# Shaping an antibody against a thioredoxin-like domain

The target was a thioredoxin-like fold domain-containing protein from Candidatus Giovannonibacteria, possibly just one domain of the full protein.

Target sequence: MASLQSLSVPGCVECKKFDDWWSKNSPLFPGVKYEKIVMGEDPRWQELVLKYQIMSSPGILVDGELFSSGGVNTAKLTEKLSAIGGSALGGKELGG

The binder was an antibody Fv, with a heavy chain (HC) and a light chain (LC).

Starting design: VH: EVQLVESGGGLVKPGGSLKLSCAASGFTFSDYVMSWVRQSPEKRLEWVATIIKDGSGTYYPDSVKGRFTISRDNAKNTLYLQMSSLRSDDTAIYYCTRLAKYDTALAYWGQGTILTVSS VL: DIVVTQSPKFMSTSAGDRVSITCKARQDVYDFLNWYQQKPGQSPKLLIYRASTRHTGVPDRFTGSGSGTDFTLTISSVQSEDVADYFCQQGLGAPTTFGAGTKLELK

In silico complex, binder last:
């Protein structure tokens, strides 16, 4: 199962855009576990910002590695998540 | 009362090495992310190293990466900074700092220890 | 690196005056902007964190304001013990970075 994390700041416009996108598109990625890490509140945020030298919000991590920070290219994220999941959802087989 | 007391500063020639120590008391040391920050003779402040609570992660800016190593001994309530390949622009007061919990503000600072790098 | 720029570099004022120090970040740091006071011969002390929250023991005359890229530290009635250097720090991005400082003196 792949992981998707966002380092997010409350009131951040790009963070809200990403949240809205994920809400609509998450059914296309059933093999992806999503969680939101709130910067300034979640104890994990200090280390992640340091590790990846993150300078803007949201910070997007796929399987624990930095995908982007700031605005999110959702077409490229879709490619990344589909490749990790092993097949595109539109024609994929969910083997038992 | 939170106390941070640095030691180990001194005069070192370029290319030399020195290890700084910081004794911590008045709080549960292992609960906090710790950092070193230096202040140049021109009073410029620069972050130089951070270590997470259990010591498993260490982080540095490019200016000191590969030359400085931060470490901690949670049993002794002590933070360390091993410095090598020292240059004249490493001359500064070095402060031991404790981050605020879950934040990047530097809530407590020691009195500092002076490193002078001079030929 | 996220550059933060302080102004003014120097300020000479009279006791009781209201003074303001500004800090501009080159990019959005939201409210992750901190202020420090360094009195002569002392180490820095945290004054304000998260743009506007006073650290424990900081007098009410110190207020922080702003968000995004523009931040202000205001001292509503300067006292003689406020003679110090003041520094801002952005705490959003790594590496964390500091302003060059503002020296406050009394006339």
């Amino acid at each position: 199962m792949a992981s998707l994390q966002s380092l997010s700041v409350p009131g951040c416009v790009e963070c809200k855009k990403f949240d809205d996108w994920w809400s609509k598109n998450s059914p296309l990625f059933p093999g992806v576990k999503y969680e939101k890490i709130v910067m300034g509140e979640d104890p994990r945020w200090q280390e992640l910002v340091l590790k990846y030298q993150i300078m803007s919000s949201p910070g997007i991590l796929v399987d624990g590695e930095l995908f982007s920070s700031g605005g999110v290219n959702t077409a490229k994220l879709t490619e990344k998540l589909s490749a990790i999941g092993g097949s595109a959802l539109g024609g994929k087989e969910l083997g038992g | 009362e939170v106390q941070l007391v640095e030691s180990g500063g001194g005069l070192v020639k370029p290319g030399g090495s020195l290890k700084l120590s910081c004794a911590a008391s008045g709080f549960t040391f292992s609960d906090y992310v710790m950092s070193w920050v230096r202040q140049s003779p021109e009073k410029r402040l620069e972050w130089v190293a951070t270590i997470i609570k259990d010591g498993s992660g260490t982080y540095y800016p490019d200016s000191v990466k590969g030359r400085f190593t931060i470490s901690r001994d949670n049993a002794k309530n002590t933070l360390y900074l091993q410095m090598s390949s020292l240059r004249s622009d490493d001359t500064a007061i070095y402060y031991c700092t404790r981050l605020a919990k879950y934040d990047t503000a530097l809530a407590y600072w020691g009195q500092g220890t002076i490193l002078t790098v001079s030929s | 690196d996220i550059v933060v720029t302080q102004s003014p570099k120097f300020m000479s004022t009279s006791a009781g005056d209201r003074v303001s120090i500004t800090c501009k970040a080159r990019q959005d740091v939201y409210d992750f902007l901190n202020w420090y006071q360094q009195k002569p011969g002392q180490s820095p002390k945290l004054l304000i964190y998260r743009a506007s929250t006073r650290h424990t023991g900081v007098p009410d005359r110190f207020t922080g304001s702003g968000s995004g890229t523009d931040f202000t530290l205001t001292i509503s009635s300067v006292q003689s013990e406020d003679v110090a250097d003041y520094f801002c720090q952005q705490g959003l991005g790594a590496p964390t970075t500091f302003g060059a400082g503002t020296k406050l003196e009394l006339k």

The site centered on a helical stretch bearing W45, Q46, E47, V49, L50 and K51. Around it lay loops carrying V9, C12, M39 to P43, and Q53 to S57. Residues labeled HC or LC belong to the antibody, and unlabeled ones to the target. Numbering runs sequentially along each chain rather than following an antibody scheme.

All structures and binding effects here were inferred by computation, and none was observed in an experiment. Each design added mutations to the best one so far, called the template, and was compared with it.

## The light-chain loops and HC CDR3

Design 1 made LC Y30M+A94W. LC Y30 lay against V9, C12 and S57, while LC A94 touched V49, L50 and Q53 and shared a backbone hydrogen bond with I54. The design ranked far lower than the template, and its binding arrangement could not be modeled reliably. Losing a flat ring or adding a bulky one could each have been responsible.

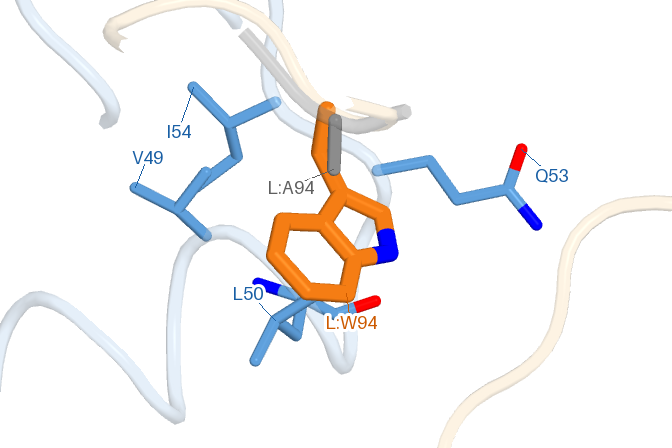
LC A94W, overlaid on the earlier pose near V49, L50, Q53 and I54, with the old side chain in gray, the new one in orange and target residues in blue. Each close-up shows one of several predicted models, with close polar atoms joined by dashes; the text counts only contacts that most of the models share.

Design 2 combined HC Y102K with LC L92R+G93H. HC Y102 rested on P43 and made a backbone hydrogen bond to W45. LC L92 met M39, and LC G93 grazed V49, I54 and M55. This set also ranked much lower, with no dependable placement on the target. Long cationic side chains may have been poor substitutes beside proline and methionine, which offer no countercharge.

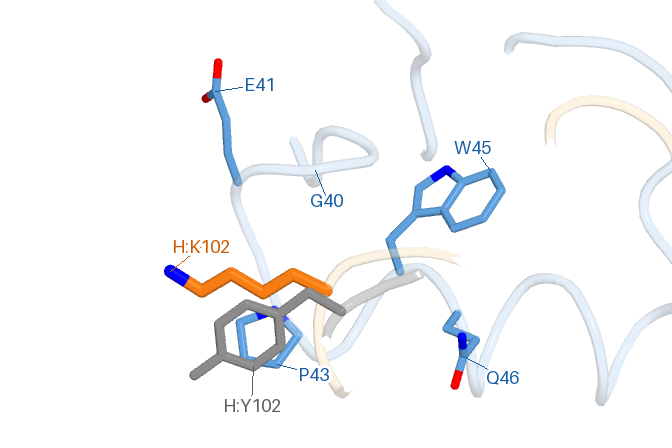
HC Y102K near G40, E41, P43, W45 and Q46.

In design 3, HC T50Y+D103S replaced a threonine that touched L50 and an aspartate with a backbone hydrogen bond to Q46. The ranking dropped steeply, and the complex was too uncertain to read. Serine can make the same backbone bond, so crowding by the tyrosine was one possibility, though the aspartate might also have supported the loop's shape.

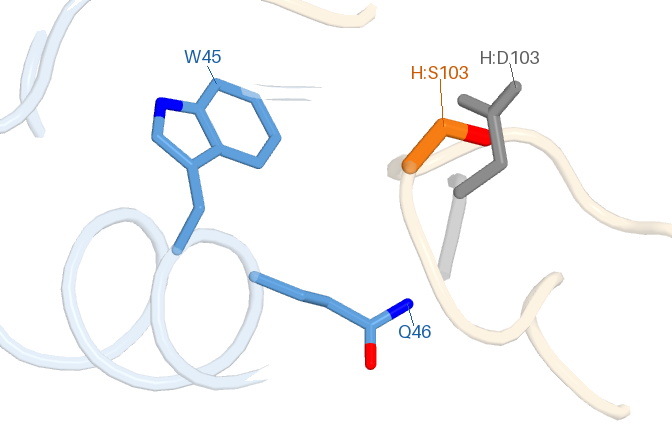
HC D103S beside W45 and Q46.

Design 4 paired HC D103E with LC L92F+G93D, revisiting the backbone bond to Q46, the leucine on M39 and the glycine near V49, I54 and M55. It ranked far below the template and gave no trustworthy pose. As in design 2, a side chain had replaced glycine beside nonpolar residues, where there may have been little room.

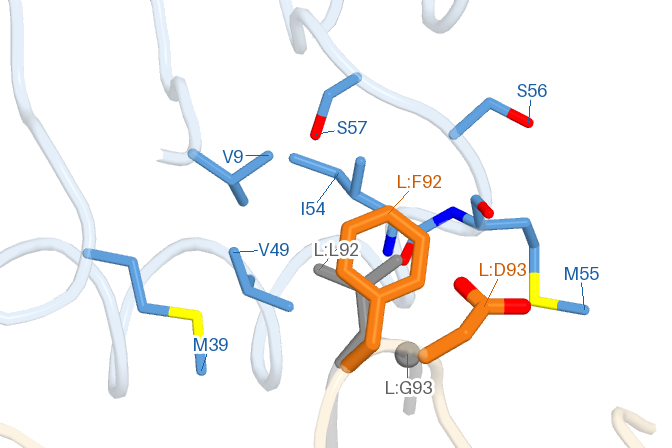
LC L92F+G93D among V9, M39, V49, I54, M55, S56 and S57.

## The helix face and the patch around V9

Design 5 brought together HC Y59I and LC G91F. HC Y59 hydrogen-bonded to E47 and lay across E47, L50 and K51, whereas LC G91 only brushed W45. A much lower ranking followed, with the antibody's position unresolved. Isoleucine lacks tyrosine's reach and hydroxyl, and phenylalanine may not have fitted where glycine had been.

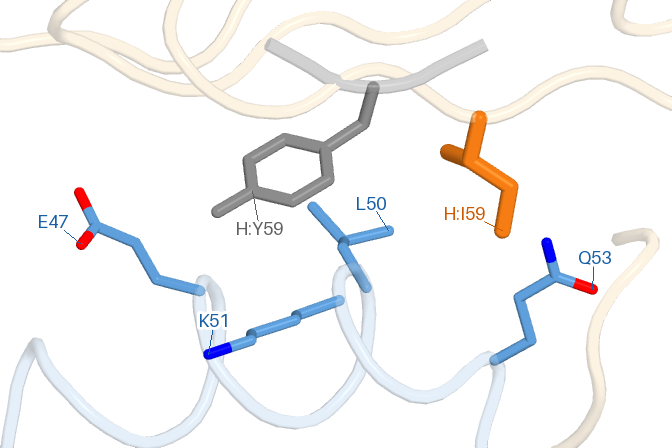
HC Y59I near E47, L50, K51 and Q53.

Design 6 carried HC Y102E+LC F32Y. The HC tyrosine contacted P43 and, through a backbone bond, W45. The LC phenylalanine nestled among V9, M39, G40 and W45. The pair ranked far lower, leaving no credible interface to inspect. The added hydroxyl could have been costly to bury in that nonpolar patch, and glutamate might have been repelled by nearby E41.

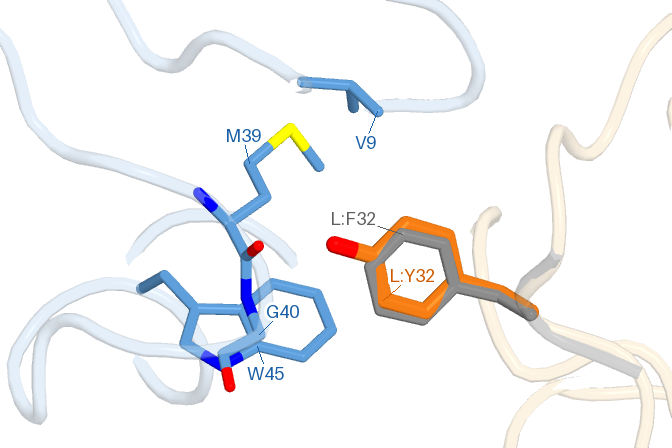
LC F32Y, overlaid on the earlier pose among V9, M39, G40 and W45.

Design 7 used HC D103E+LC Y30K, altering the residue bonded to Q46 and the ring against V9, C12 and S57. It too ranked well below the template, and no reliable complex emerged. Lysine, like methionine before it, may have been too flexible to stand in for the ring, although HC D103E had also appeared in a design that ranked far lower.

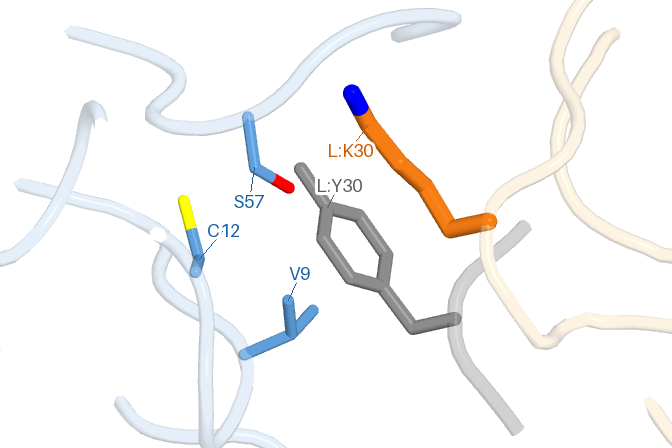
LC Y30K beside V9, C12 and S57.

## Around Q46 and L50

Design 8 introduced HC V33L+L99I at positions that only skimmed Q46. It ranked higher and became the template. HC L33 now packed against Q46, while HC I99 remained at the fringe. Leucine's extra reach plausibly closed a gap without adding charge, but neither mutation was tested alone.

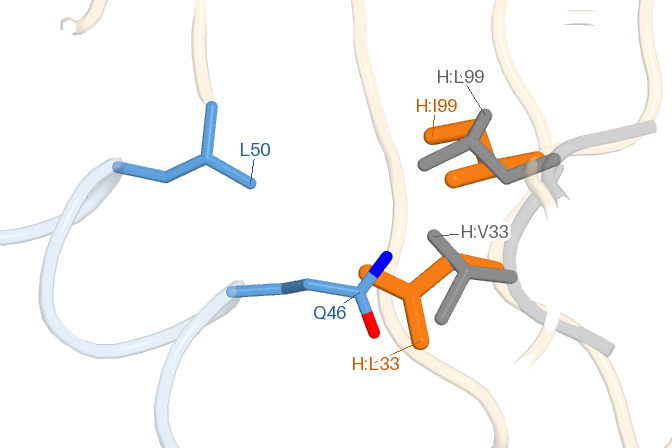
HC V33L+L99I near Q46 and L50.

Design 9 joined HC I52T+T104N to LC A94W. HC I52 sat against E47 and HC T104 against W45. LC A94 still touched V49, L50 and Q53, with its backbone bonded to I54. The combination ranked higher, and all three mutations were carried forward.

HC T52 stayed on E47, and HC N104 kept the W45 contact while adding a hydrogen bond to Q46. LC W94 lay on L50 and Q53 and preserved the bond to I54. Elsewhere, HC L33 reached E47, HC Y59 stopped packing on it, and HC W47 lost touch with L50. An amide partner for glutamine and a broad ring over leucine could both have helped. Tryptophan's fit here also cast suspicion on LC Y30M in design 1, though the surrounding residues differed.

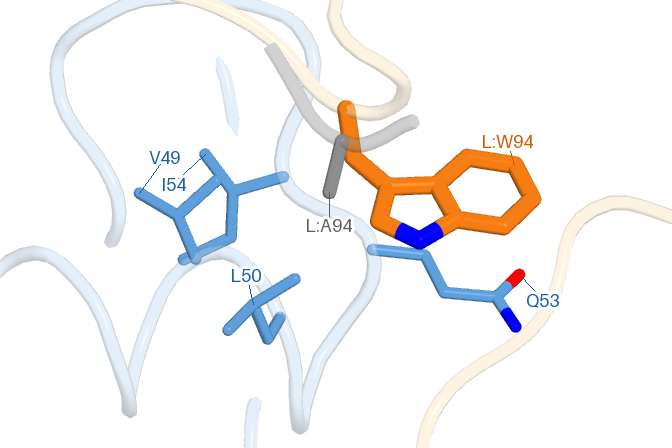
LC A94W beside V49, L50, Q53 and I54.

## HC CDR2 and the light-chain loops

Design 10 made HC Y59R+LC Y30D. The HC ring by then rested on L50 and K51, and the LC ring on V9, C12 and S57. The result ranked far lower, without a pose firm enough to interpret. Both mutations traded aromatic surface for charge, and the arginine may also have been repelled by K51.

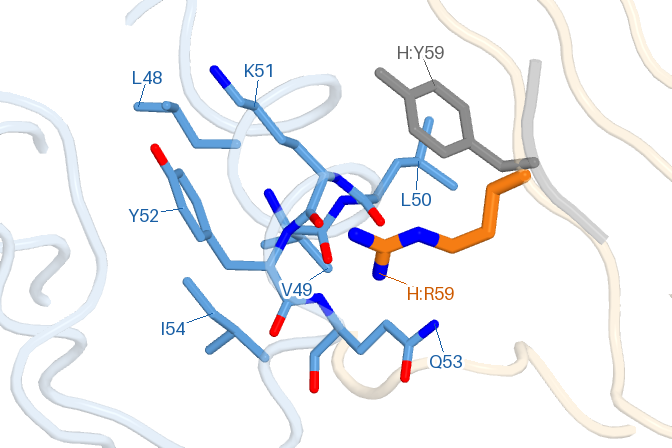
HC Y59R, overlaid on the earlier pose near the target stretch from L48 to I54.

Design 11, HC I99T+LC G91L, changed residues in glancing contact with Q46 and W45, respectively. Its ranking fell sharply and its placement was uncertain. Such faint contacts did not explain the drop. Like phenylalanine earlier, leucine may have overfilled the glycine's space, or threonine may have loosened the antibody's internal packing.

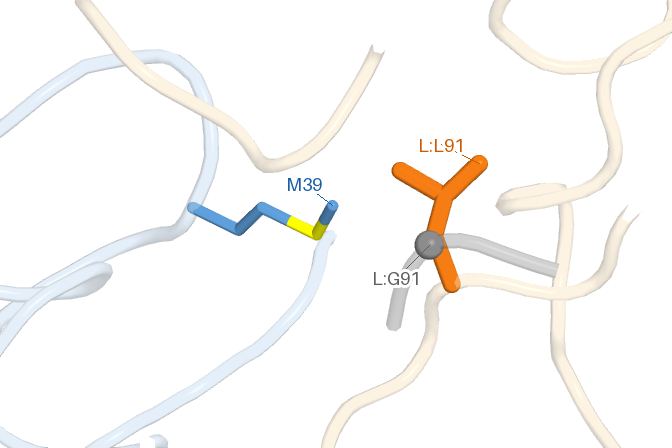
LC G91L near M39.

Design 12 combined HC Y59F, at the ring on L50 and K51, with LC G93K, at the glycine bordering V49, I54 and M55. The template ranked far higher than this variant, whose interface could not be placed with confidence. Phenylalanine kept the ring, which pointed toward the lysine, although the missing hydroxyl could also have mattered.

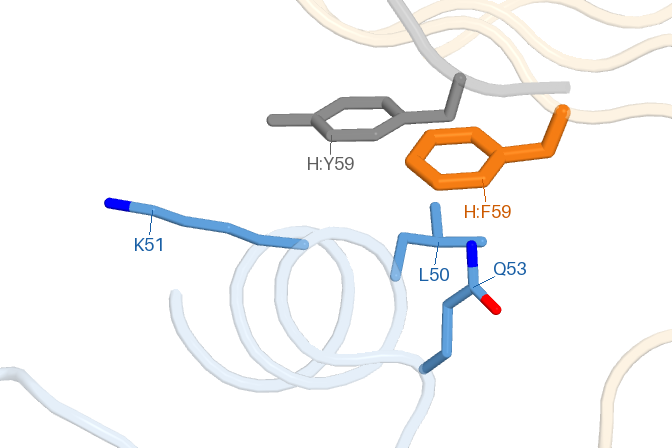
HC Y59F beside L50, K51 and Q53.

In design 13, HC T52I+Y59L restored the original isoleucine next to E47 and replaced the tyrosine on L50 and K51. It ranked much lower. HC I52 contacted E47 and L50, while HC L59 touched L50 and Q53 but no longer K51. Leucine may have covered the helix less well than tyrosine, and threonine may have suited acidic E47 better than isoleucine.

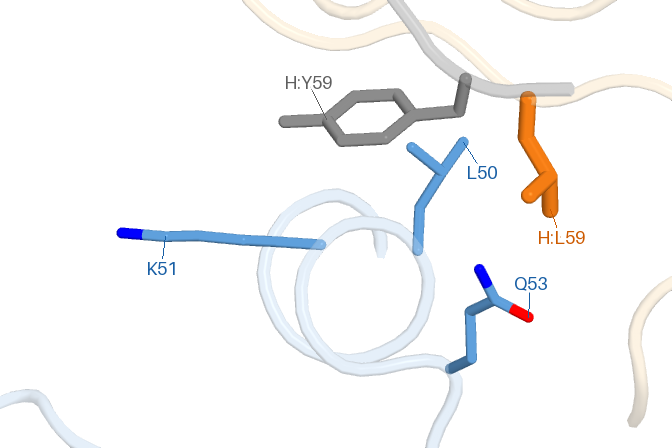
HC Y59L near L50, K51 and Q53.

## The edges of the interface

Design 14 made LC T53N+P95K, at positions with no consistent target contact. It ranked higher and took over as the template. Neither new side chain steadily touched the target, but LC W94 gained contact with V49. Replacing the neighboring proline may have let the tryptophan settle differently, though an effect of LC T53N could not be excluded.

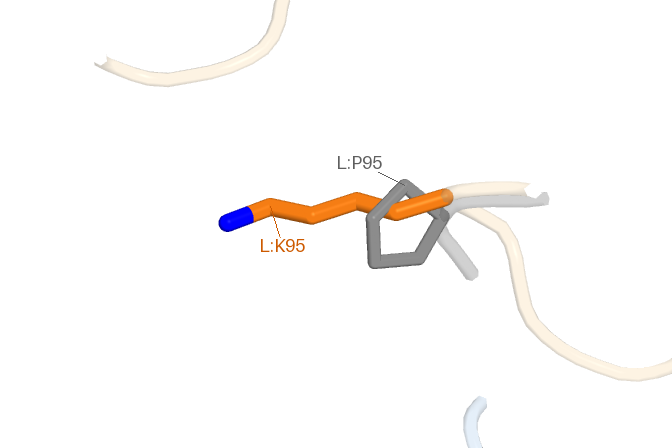
LC P95K, with no target residue close enough to be drawn.

Design 15 carried HC L33T+T52A+K53R. HC L33 lay on Q46 and E47, HC T52 touched E47, and HC K53 made a backbone hydrogen bond to it. This design ranked far lower, and the antibody shifted on the target.

HC T33 packed on and hydrogen-bonded to Q46, HC R53 formed a salt bridge with E47, and HC A52 merely grazed L50. HC T58 gained a backbone bond to Q53, HC Y102 met P43, and LC Y30 reached P10. However, HC Y59 left K51, and both HC K101 and HC N104 lost contacts with W45. The new polar bonds apparently did not make up for the disturbed fit along the helix.

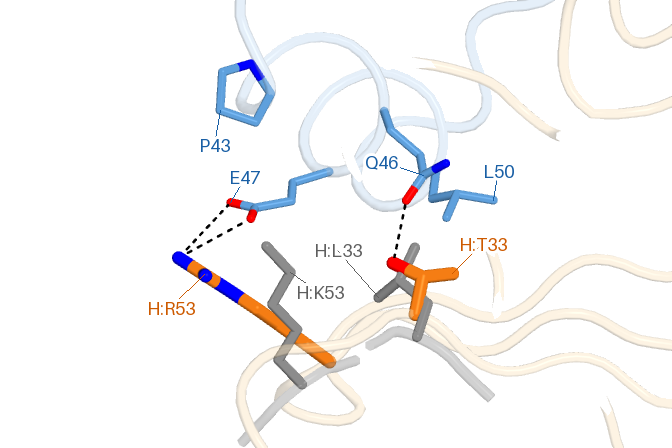
HC L33T+K53R near P43, Q46, E47 and L50.

## What the target wants from a binder

Design 14 was the best overall, carrying HC V33L+I52T+L99I+T104N and LC T53N+A94W+P95K. It ranked far higher than the start and had a confidently predicted interface.

Final design: VH: EVQLVESGGGLVKPGGSLKLSCAASGFTFSDYLMSWVRQSPEKRLEWVATITKDGSGTYYPDSVKGRFTISRDNAKNTLYLQMSSLRSDDTAIYYCTRIAKYDNALAYWGQGTILTVSS VL: DIVVTQSPKFMSTSAGDRVSITCKARQDVYDFLNWYQQKPGQSPKLLIYRASNRHTGVPDRFTGSGSGTDFTLTISSVQSEDVADYFCQQGLGWKTTFGAGTKLELK

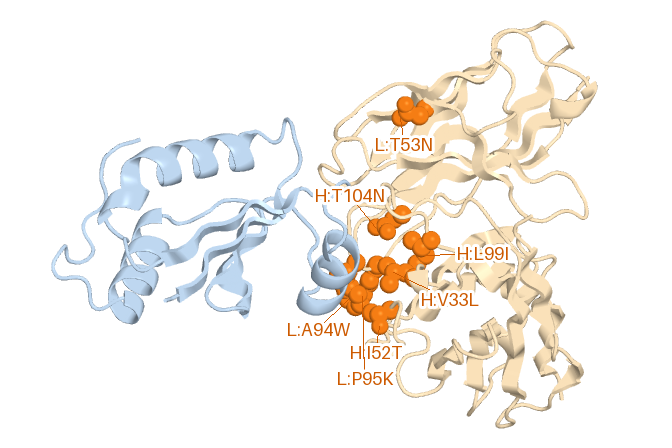
The final complex, with the target in pale blue, the antibody in pale orange and side chains that differ from the start as orange spheres.

The predictions favored aromatic cover for the target's nonpolar surfaces. That meant LC Y30 on V9, C12 and S57, LC F32 among V9, M39, G40 and W45, and HC Y59 on L50 and K51. HC Y102 rested on G40 and E41, and LC W94 covered V49, L50 and Q53 while holding the backbone bond to I54.

Along the helix, they favored modest, neutral side chains: HC L33 against Q46 and E47, threonines at HC 50 and 52, and HC N104 bonding to Q46. Backbone hydrogen bonds from HC K53, A100 and K101 secured E47, Q46 and W45, while LC I2 and LC Q27 held M55.

The predictions disfavored designs that replaced the original aromatics, filled the glycines at LC 91 and 93, changed HC D103, or gained a salt bridge while losing contacts with W45. Because mutations always came in groups, these are patterns rather than isolated effects, but they favored preserving the rings and backbone bonds and adjusting the fit around them.